Researcher: The starting design is a minibinder against a rubrerythrin diiron-binding domain-containing protein from unclassified Elusimicrobiota.

Target: MNKADLAQVKEYFKLLSAVETAVGSFYEVCAAYWPEEEVWPALAVEEKRHSETVLAMLACIEAAPENFRLPAPLKGVKALTLFIEGIETNKIKVRSSAYRKLNALAVSADIEKSLIESGYEKLVETADKEYRMALEGILQDNERHEASLSGRLATLKIIK

Starting design: SRIERLRSRIEELFPKFEEPGIEDSSDSFILHFALKSKIQSIIDEIVESDDEEDEELDELFERIEEILSRRGSPEELEEDLRELFEEYA

Co-folded model of the target and the binder:
Amino acid sequence: MNKADLAQVKEYFKLLSAVETAVGSFYEVCAAYWPEEEVWPALAVEEKRHSETVLAMLACIEAAPENFRLPAPLKGVKALTLFIEGIETNKIKVRSSAYRKLNALAVSADIEKSLIESGYEKLVETADKEYRMALEGILQDNERHEASLSGRLATLKIIK
Amino acid sequence: SRIERLRSRIEELFPKFEEPGIEDSSDSFILHFALKSKIQSIIDEIVESDDEEDEELDELFERIEEILSRRGSPEELEEDLRELFEEYA
Repeated sequence: MNKADLAQVKEYFKLLSAVETAVGSFYEVCAAYWPEEEVWPALAVEEKRHSETVLAMLACIEAAPENFRLPAPLKGVKALTLFIEGIETNKIKVRSSAYRKLNALAVSADIEKSLIESGYEKLVETADKEYRMALEGILQDNERHEASLSGRLATLKIIK
Repeated sequence: SRIERLRSRIEELFPKFEEPGIEDSSDSFILHFALKSKIQSIIDEIVESDDEEDEELDELFERIEEILSRRGSPEELEEDLRELFEEYA
């Protein structure tokens, strides 16, 4: 990976870590507002771990850039920035009591679906095992998060 | 009118979210989430002045919320909203 590509990757992964932090913060706000719901505290903890994992993945790249290839320019910096702004807007709506629980669960499911579809696995190409194990962990967690939220939504809609 | 203000404020967002090739990009769903969030905020601001009953505006809000509940690209959301606003033009 050349010097220009590495600089691009560094900026992108730091922002991706900030996305994971913002998601965790949203789940913390939901957990505080609806303490009876057990889904959000666990998700908040895991998203904070994902923020650290993304930085660990970047550290793998920085330690041995020759083992990583950037297959295409990373064009998502504006998109990630807007995503963080959207999360902050939703935190404000929860804090101001503008949301019902079902609204916040739907937003949570949308966040996780958006993370899954963002394609973390497509950012760089590598055979580095530490990087790939970390990536696989995040991908599996995101699938589990979406399933838990969608399942909770389905349960609450049936009761209503 | 509040409908004209709503339309104007929502349509001002669209250029910020237009990206060529988003449909084959991992970013389109992230951008859709961000656009939806900003539109919901605009609706909330207009509802604050809800001292006056307006069946047409209430119907429009309901239809906007239905469009926002869909998953898709920001282009799909923009197209659906533009079509909706044309009905109230």

How does it sit?

Modeller: Every structure and outcome here comes from a prediction model, not from measurement. The binder lays its second helix across a largely helical target surface. Binder I30, L31, F33 and A34 make nonpolar contacts, while K36, K38 and D44 pair with target D110, E85 and K93. The first helix and loop residues add further contacts.

Researcher: What does K to Y at position 36 do?

Modeller: Binder K36 forms a salt bridge with target D110. The substitution is expected to reduce affinity. Tyrosine only grazes target Y99, and binder R71 loses its bridge to target E117. A positive charge probably suits this acidic spot better.

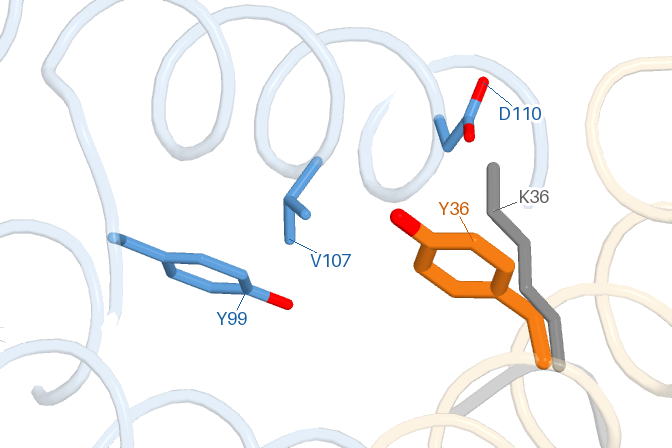
K to Y at position 36 near target Y99, V107 and D110, with the old side chain gray, the new orange and target residues blue. In every panel, a dashed line is a polar contact in that particular model; a bond that most other predictions lack is treated as absent in the text.

Researcher: Take E to R at position 19, L to A at 31, F to S at 33 and R to D at 71 together.

Modeller: E19 brushes target K78, L31 rests on A79 and L82, F33 nestles among F83, G86, I87, V107, D110 and I111, and R71 meets K113 and E117. This variant is far less likely to bind, by the model. The pose changes, and of the four only S33 holds a contact, a hydrogen bond to target N90. Lost nonpolar packing may matter, but no single substitution can be blamed.

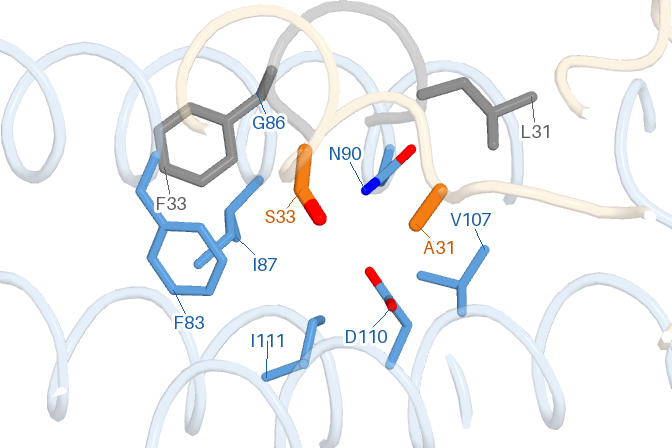
F to S at position 33 and L to A at 31, the old binder overlaid on the new pose, near target F83, I87 and N90.

Researcher: And E to K at position 19, I to V at 30, K to N at 36 and Q to T at 40?

Modeller: Besides the E19 and K36 contacts, I30 lies against target A79, F83 and S118, and Q40 skims K93 and Y99. Predicted binding is much weaker. The model finds no reliable placement, so contacts cannot explain why.

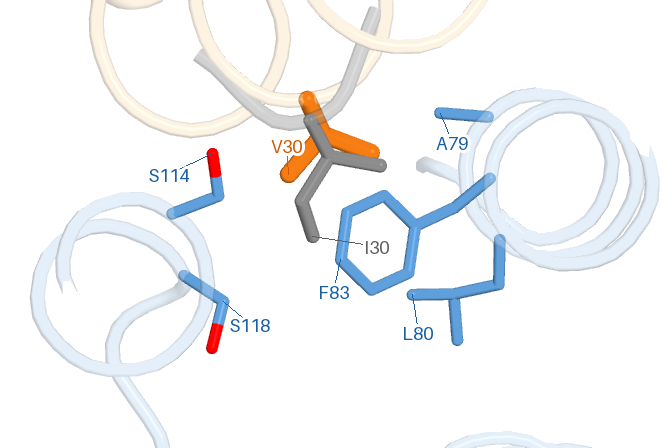
I to V at position 30, with target A79, F83 and S118.

Researcher: What about I to L at position 30 alone?

Modeller: Isoleucine touches target A79, F83 and S118. Leucine is predicted to bind more tightly, making this the best design so far. It keeps those partners and adds L80 and S114, although binder K38 loses its salt bridge. Branching farther from the backbone probably fits this hollow better.

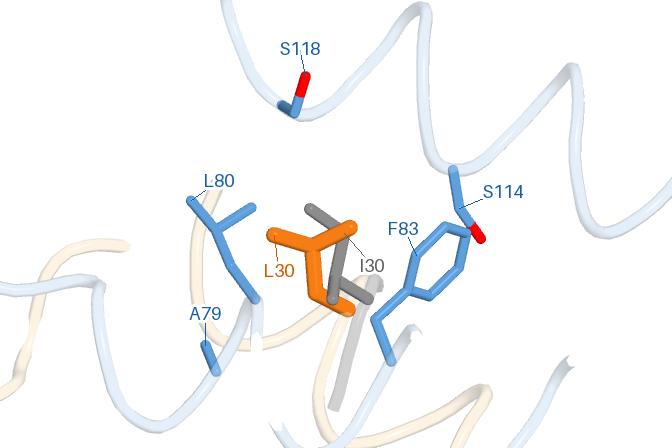
I to L at position 30, with target A79, L80, F83, S114 and S118.

Researcher: With L30 in place, what about E to P at position 48?

Modeller: E48 has no lasting target contact. Expected affinity is about the same. Proline makes no contact either and, despite its tendency to disrupt helices, seems tolerated here.

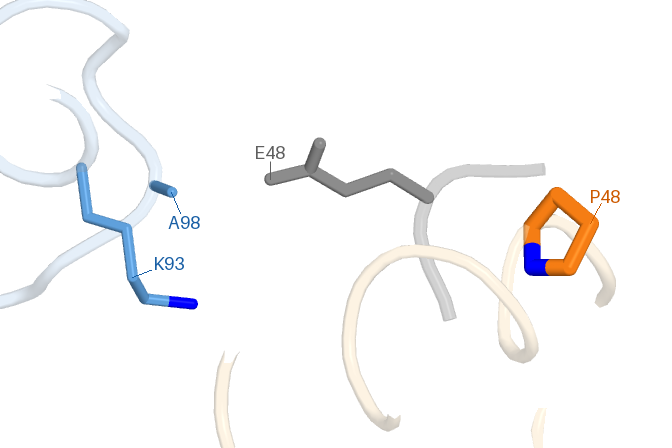
E to P at position 48, with target K93 and A98.

Researcher: And I to M at position 22?

Modeller: I22 just reaches target K75. Predicted binding hardly changes. Methionine loses that touch, and binder S26 loses a hydrogen bond to the target S118 backbone, suggesting neither contributes much.

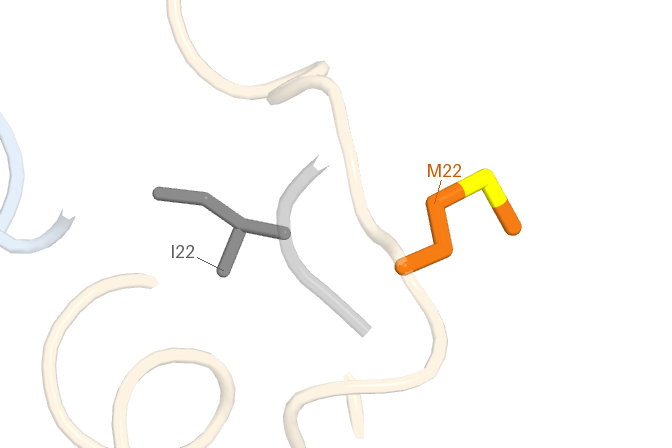
I to M at position 22, the old binder overlaid on the new pose, with no target residue close enough to draw.

Researcher: How does F to M at position 17 fare?

Modeller: F17, in the first helix, leans on target L82. The substitution is expected to reduce affinity sharply. Methionine makes no stable contact, and binder K16 loses its backbone hydrogen bond to target K78. The rigid ring may help seat this helix.

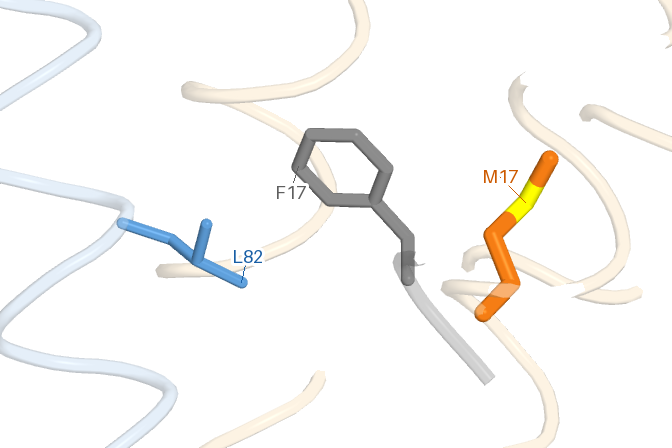
F to M at position 17, with target L82.

Researcher: What happens with Q to I at position 40?

Modeller: Q40 lightly touches target Y99. The variant is predicted to bind far more weakly. Isoleucine touches Y99 just as lightly, but binder K16 and F17 lose their contacts, and binder E11 approaches the like-charged target D110. The cost may come from this wider rearrangement.

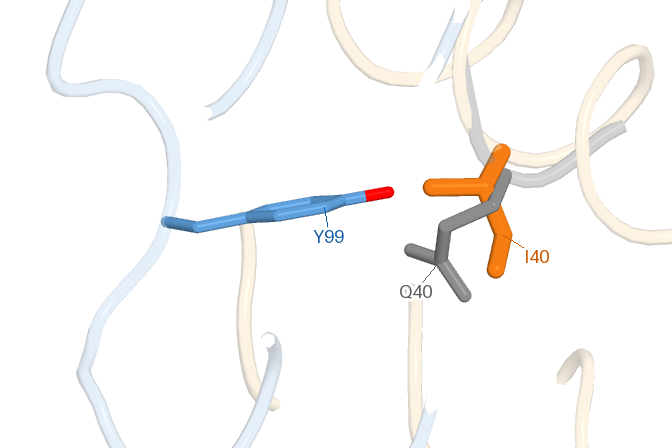
Q to I at position 40, with target Y99.

Researcher: And E to Q at position 48?

Modeller: The glutamate has no regular partner on the target. By the model, binding is about as likely as before. Glutamine merely brushes target A98, so the charge seems unimportant.

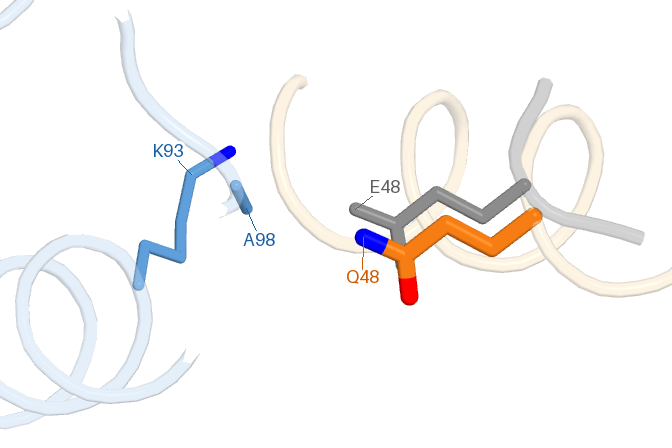
E to Q at position 48, with target K93 and A98.

Researcher: What of L to Q at position 31?

Modeller: L31 covers target A79 and L82. Predicted binding is weaker. Glutamine keeps only A79, though binder K38 regains its salt bridge. A polar amide is probably a poor neighbour for this nonpolar patch.

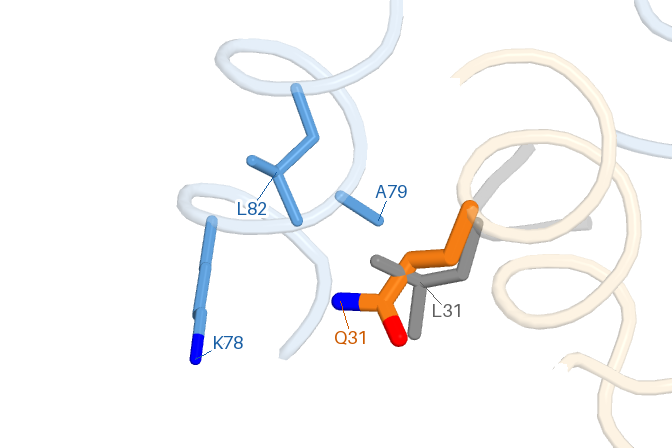
L to Q at position 31, with target K78, A79 and L82.

Researcher: And F to S at position 29?

Modeller: F29 lies against target E117. The substitution is expected to enhance affinity, so S29 joins L30 in the best design so far. Serine contacts S114 and E117 and hydrogen-bonds to the latter, while binder K38 pairs with target E85 again. A small hydroxyl likely suits this polar edge better than a bulky ring.

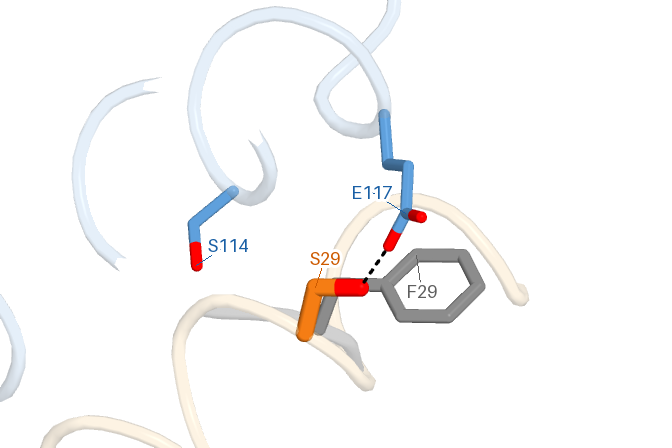
F to S at position 29, with target S114 and E117.

Researcher: On that design, what does P to Y at position 20 do?

Modeller: P20 makes no consistent target contact. Predicted affinity stays roughly level, and proline remains. Tyrosine settles on target K78 and L82, but binder K16 loses its hydrogen bond to K78, perhaps cancelling the gain.

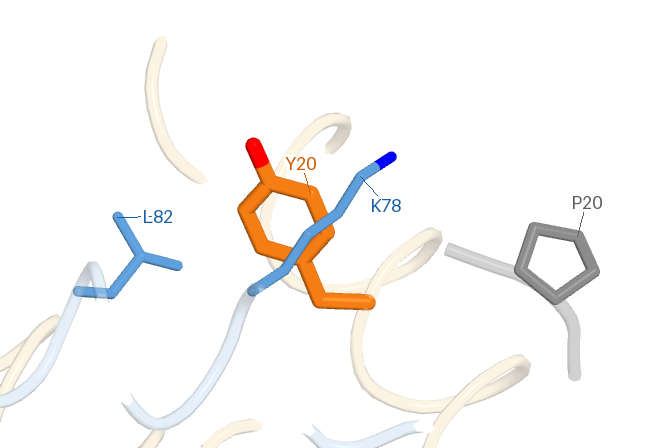
P to Y at position 20, the old binder overlaid on the new pose, with target K78 and L82.

Researcher: And L to A at position 31?

Modeller: L31 now rests only on target A79. The variant is predicted to bind about equally well, and leucine stays. Alanine scarcely reaches A79 and L82, while binder K16 trades its K78 bond for contacts with target L82 and E85. That may compensate, and alanine also avoids glutamine's polar group.

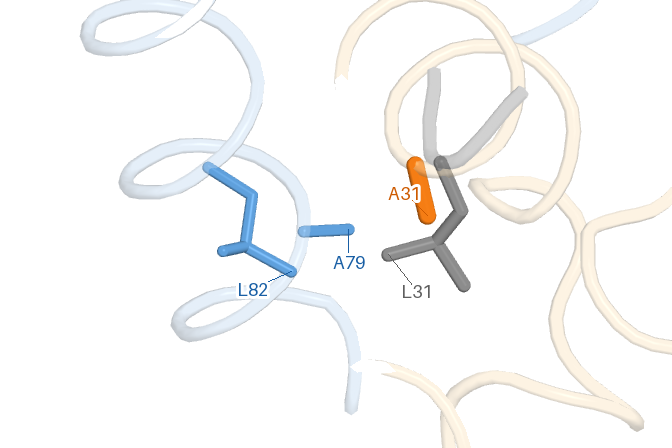
L to A at position 31, with target A79 and L82.

Researcher: What about Q to E at position 40?

Modeller: Q40 grazes target K93 and Y99. Binding becomes much less likely, by the model. Glutamate forms a salt bridge with K93, but the pose shifts and binder K16, F17 and L30 lose contacts. As with isoleucine, replacing this glutamine seems to unseat the first helix.

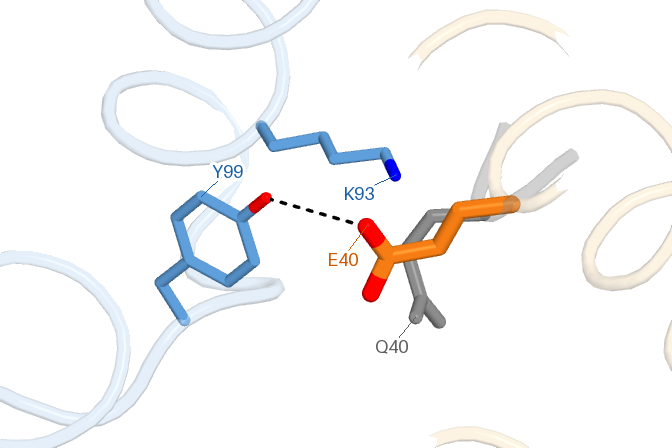
Q to E at position 40, with target K93 and Y99.

Researcher: Consider F to Y at position 17, S to T at 37, S to L at 69 and R to V at 71.

Modeller: F17 touches target L82, S37 sits on G86 and hydrogen-bonds to N90, S69 has no partner, and R71 contacts K113 and pairs with D110 and E117. Together they are expected to reduce affinity greatly. Y17 and T37 keep the old contacts, T37 adds target T89, and L69 brushes A106. V71 loses both salt bridges, a plausible cause that this variant does not isolate.

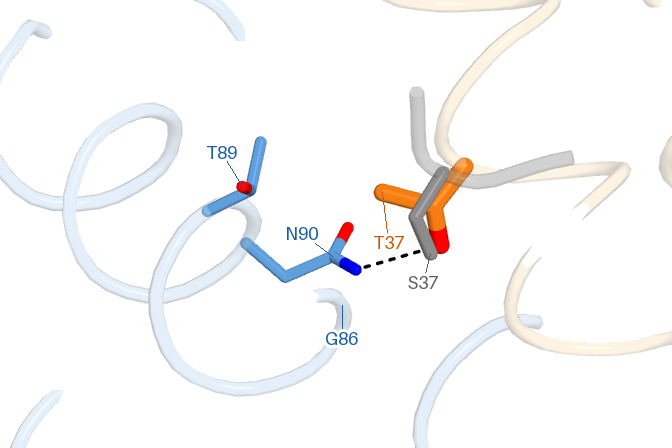
S to T at position 37, with target G86, T89 and N90.

Researcher: And F to Y at position 33?

Modeller: F33 fills the pocket lined by target F83, G86, I87, V107, D110 and I111. Tyrosine is predicted to bind much more weakly. It keeps all those neighbours and adds a hydrogen bond to N90, so the contacts do not explain the drop. Perhaps burying a hydroxyl costs more than the bond repays.

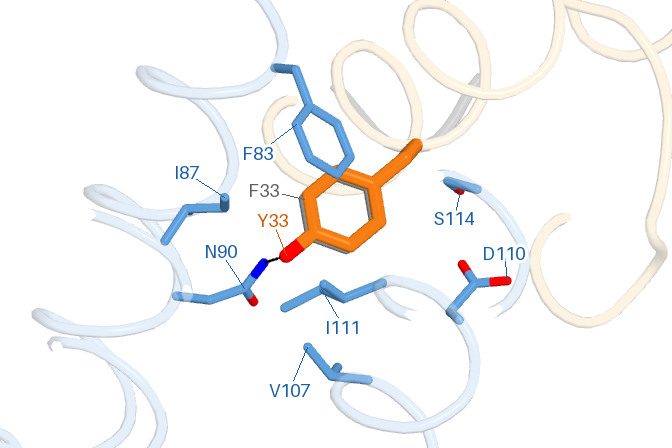
F to Y at position 33, with target F83, I87, N90, V107 and I111.

Researcher: What about P to Y at position 20, L to Y at 31, S to T at 41 and E to A at 48?

Modeller: P20 and E48 lack target partners, L31 touches A79, and S41 skims T89 and K93. This variant is more likely to bind, by the model, and becomes the best design so far. Both tyrosines lie against target K78 and L82, with Y31 also on A79. T41 grazes T89, and A48 contacts nothing. The rings may jointly cover the patch, but Y20 alone makes little difference, and no one substitution earns the credit.

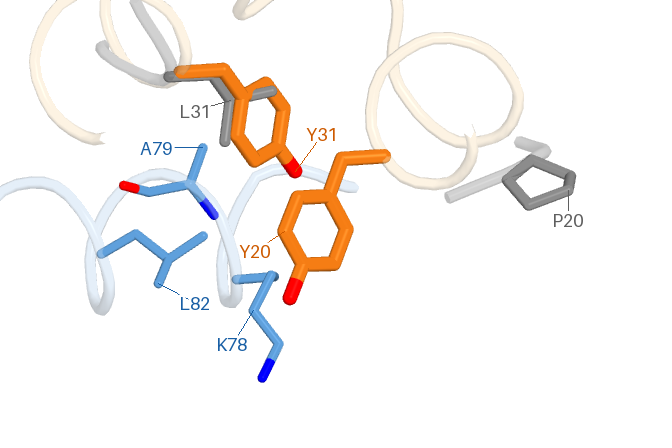
L to Y at position 31 and P to Y at 20, with target K78, A79 and L82.

Researcher: From there, S to E at position 26?

Modeller: S26, in a loop, has no persistent target contact. Expected affinity falls steeply. Glutamate only just reaches target E117, so charge repulsion is possible, though so faint a contact explains little.

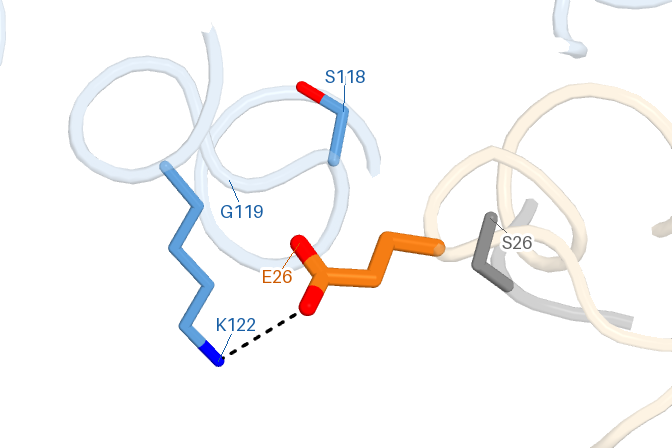
S to E at position 26, with target S118, G119 and K122.

Researcher: Which design is best overall?

Modeller: The one carrying Y20, S29, L30, Y31, T41 and A48. Its interface is modelled confidently, and it is predicted to bind far more tightly than the start.

Final design: SRIERLRSRIEELFPKFEEYGIEDSSDSSLYHFALKSKIQTIIDEIVASDDEEDEELDELFERIEEILSRRGSPEELEEDLRELFEEYA

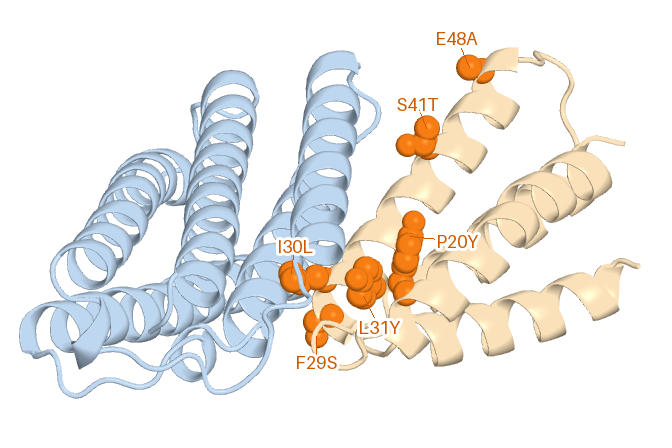
The final complex, target pale blue and binder pale orange, with side chains that differ from the start as orange spheres.

Researcher: What does this target want from a binder?

Modeller: The predictions favor a nonpolar centre, with phenylalanine at binder position 33 in the pocket by target F83 and I87, leucine at 30, and phenylalanine at 17 against target L82. Tyrosines at 20 and 31 fit beside target K78 and L82, though their benefit appears only within a combined variant.

Around that centre, they favor serine at 29 by target E117, lysine at 36 by D110, and glutamine at 40, which hydrogen-bonds to Y99 in the final model. Binder S37, K38, D44 and R71 supply further polar contacts, none tested alone, while positions 22 and 48 tolerate the changes tried.

They disfavor tyrosine at 33 or 36, methionine at 17, glutamine at 31, isoleucine or glutamate at 40, and glutamate at 26. An added hydrogen bond or salt bridge does not by itself ensure tighter predicted binding.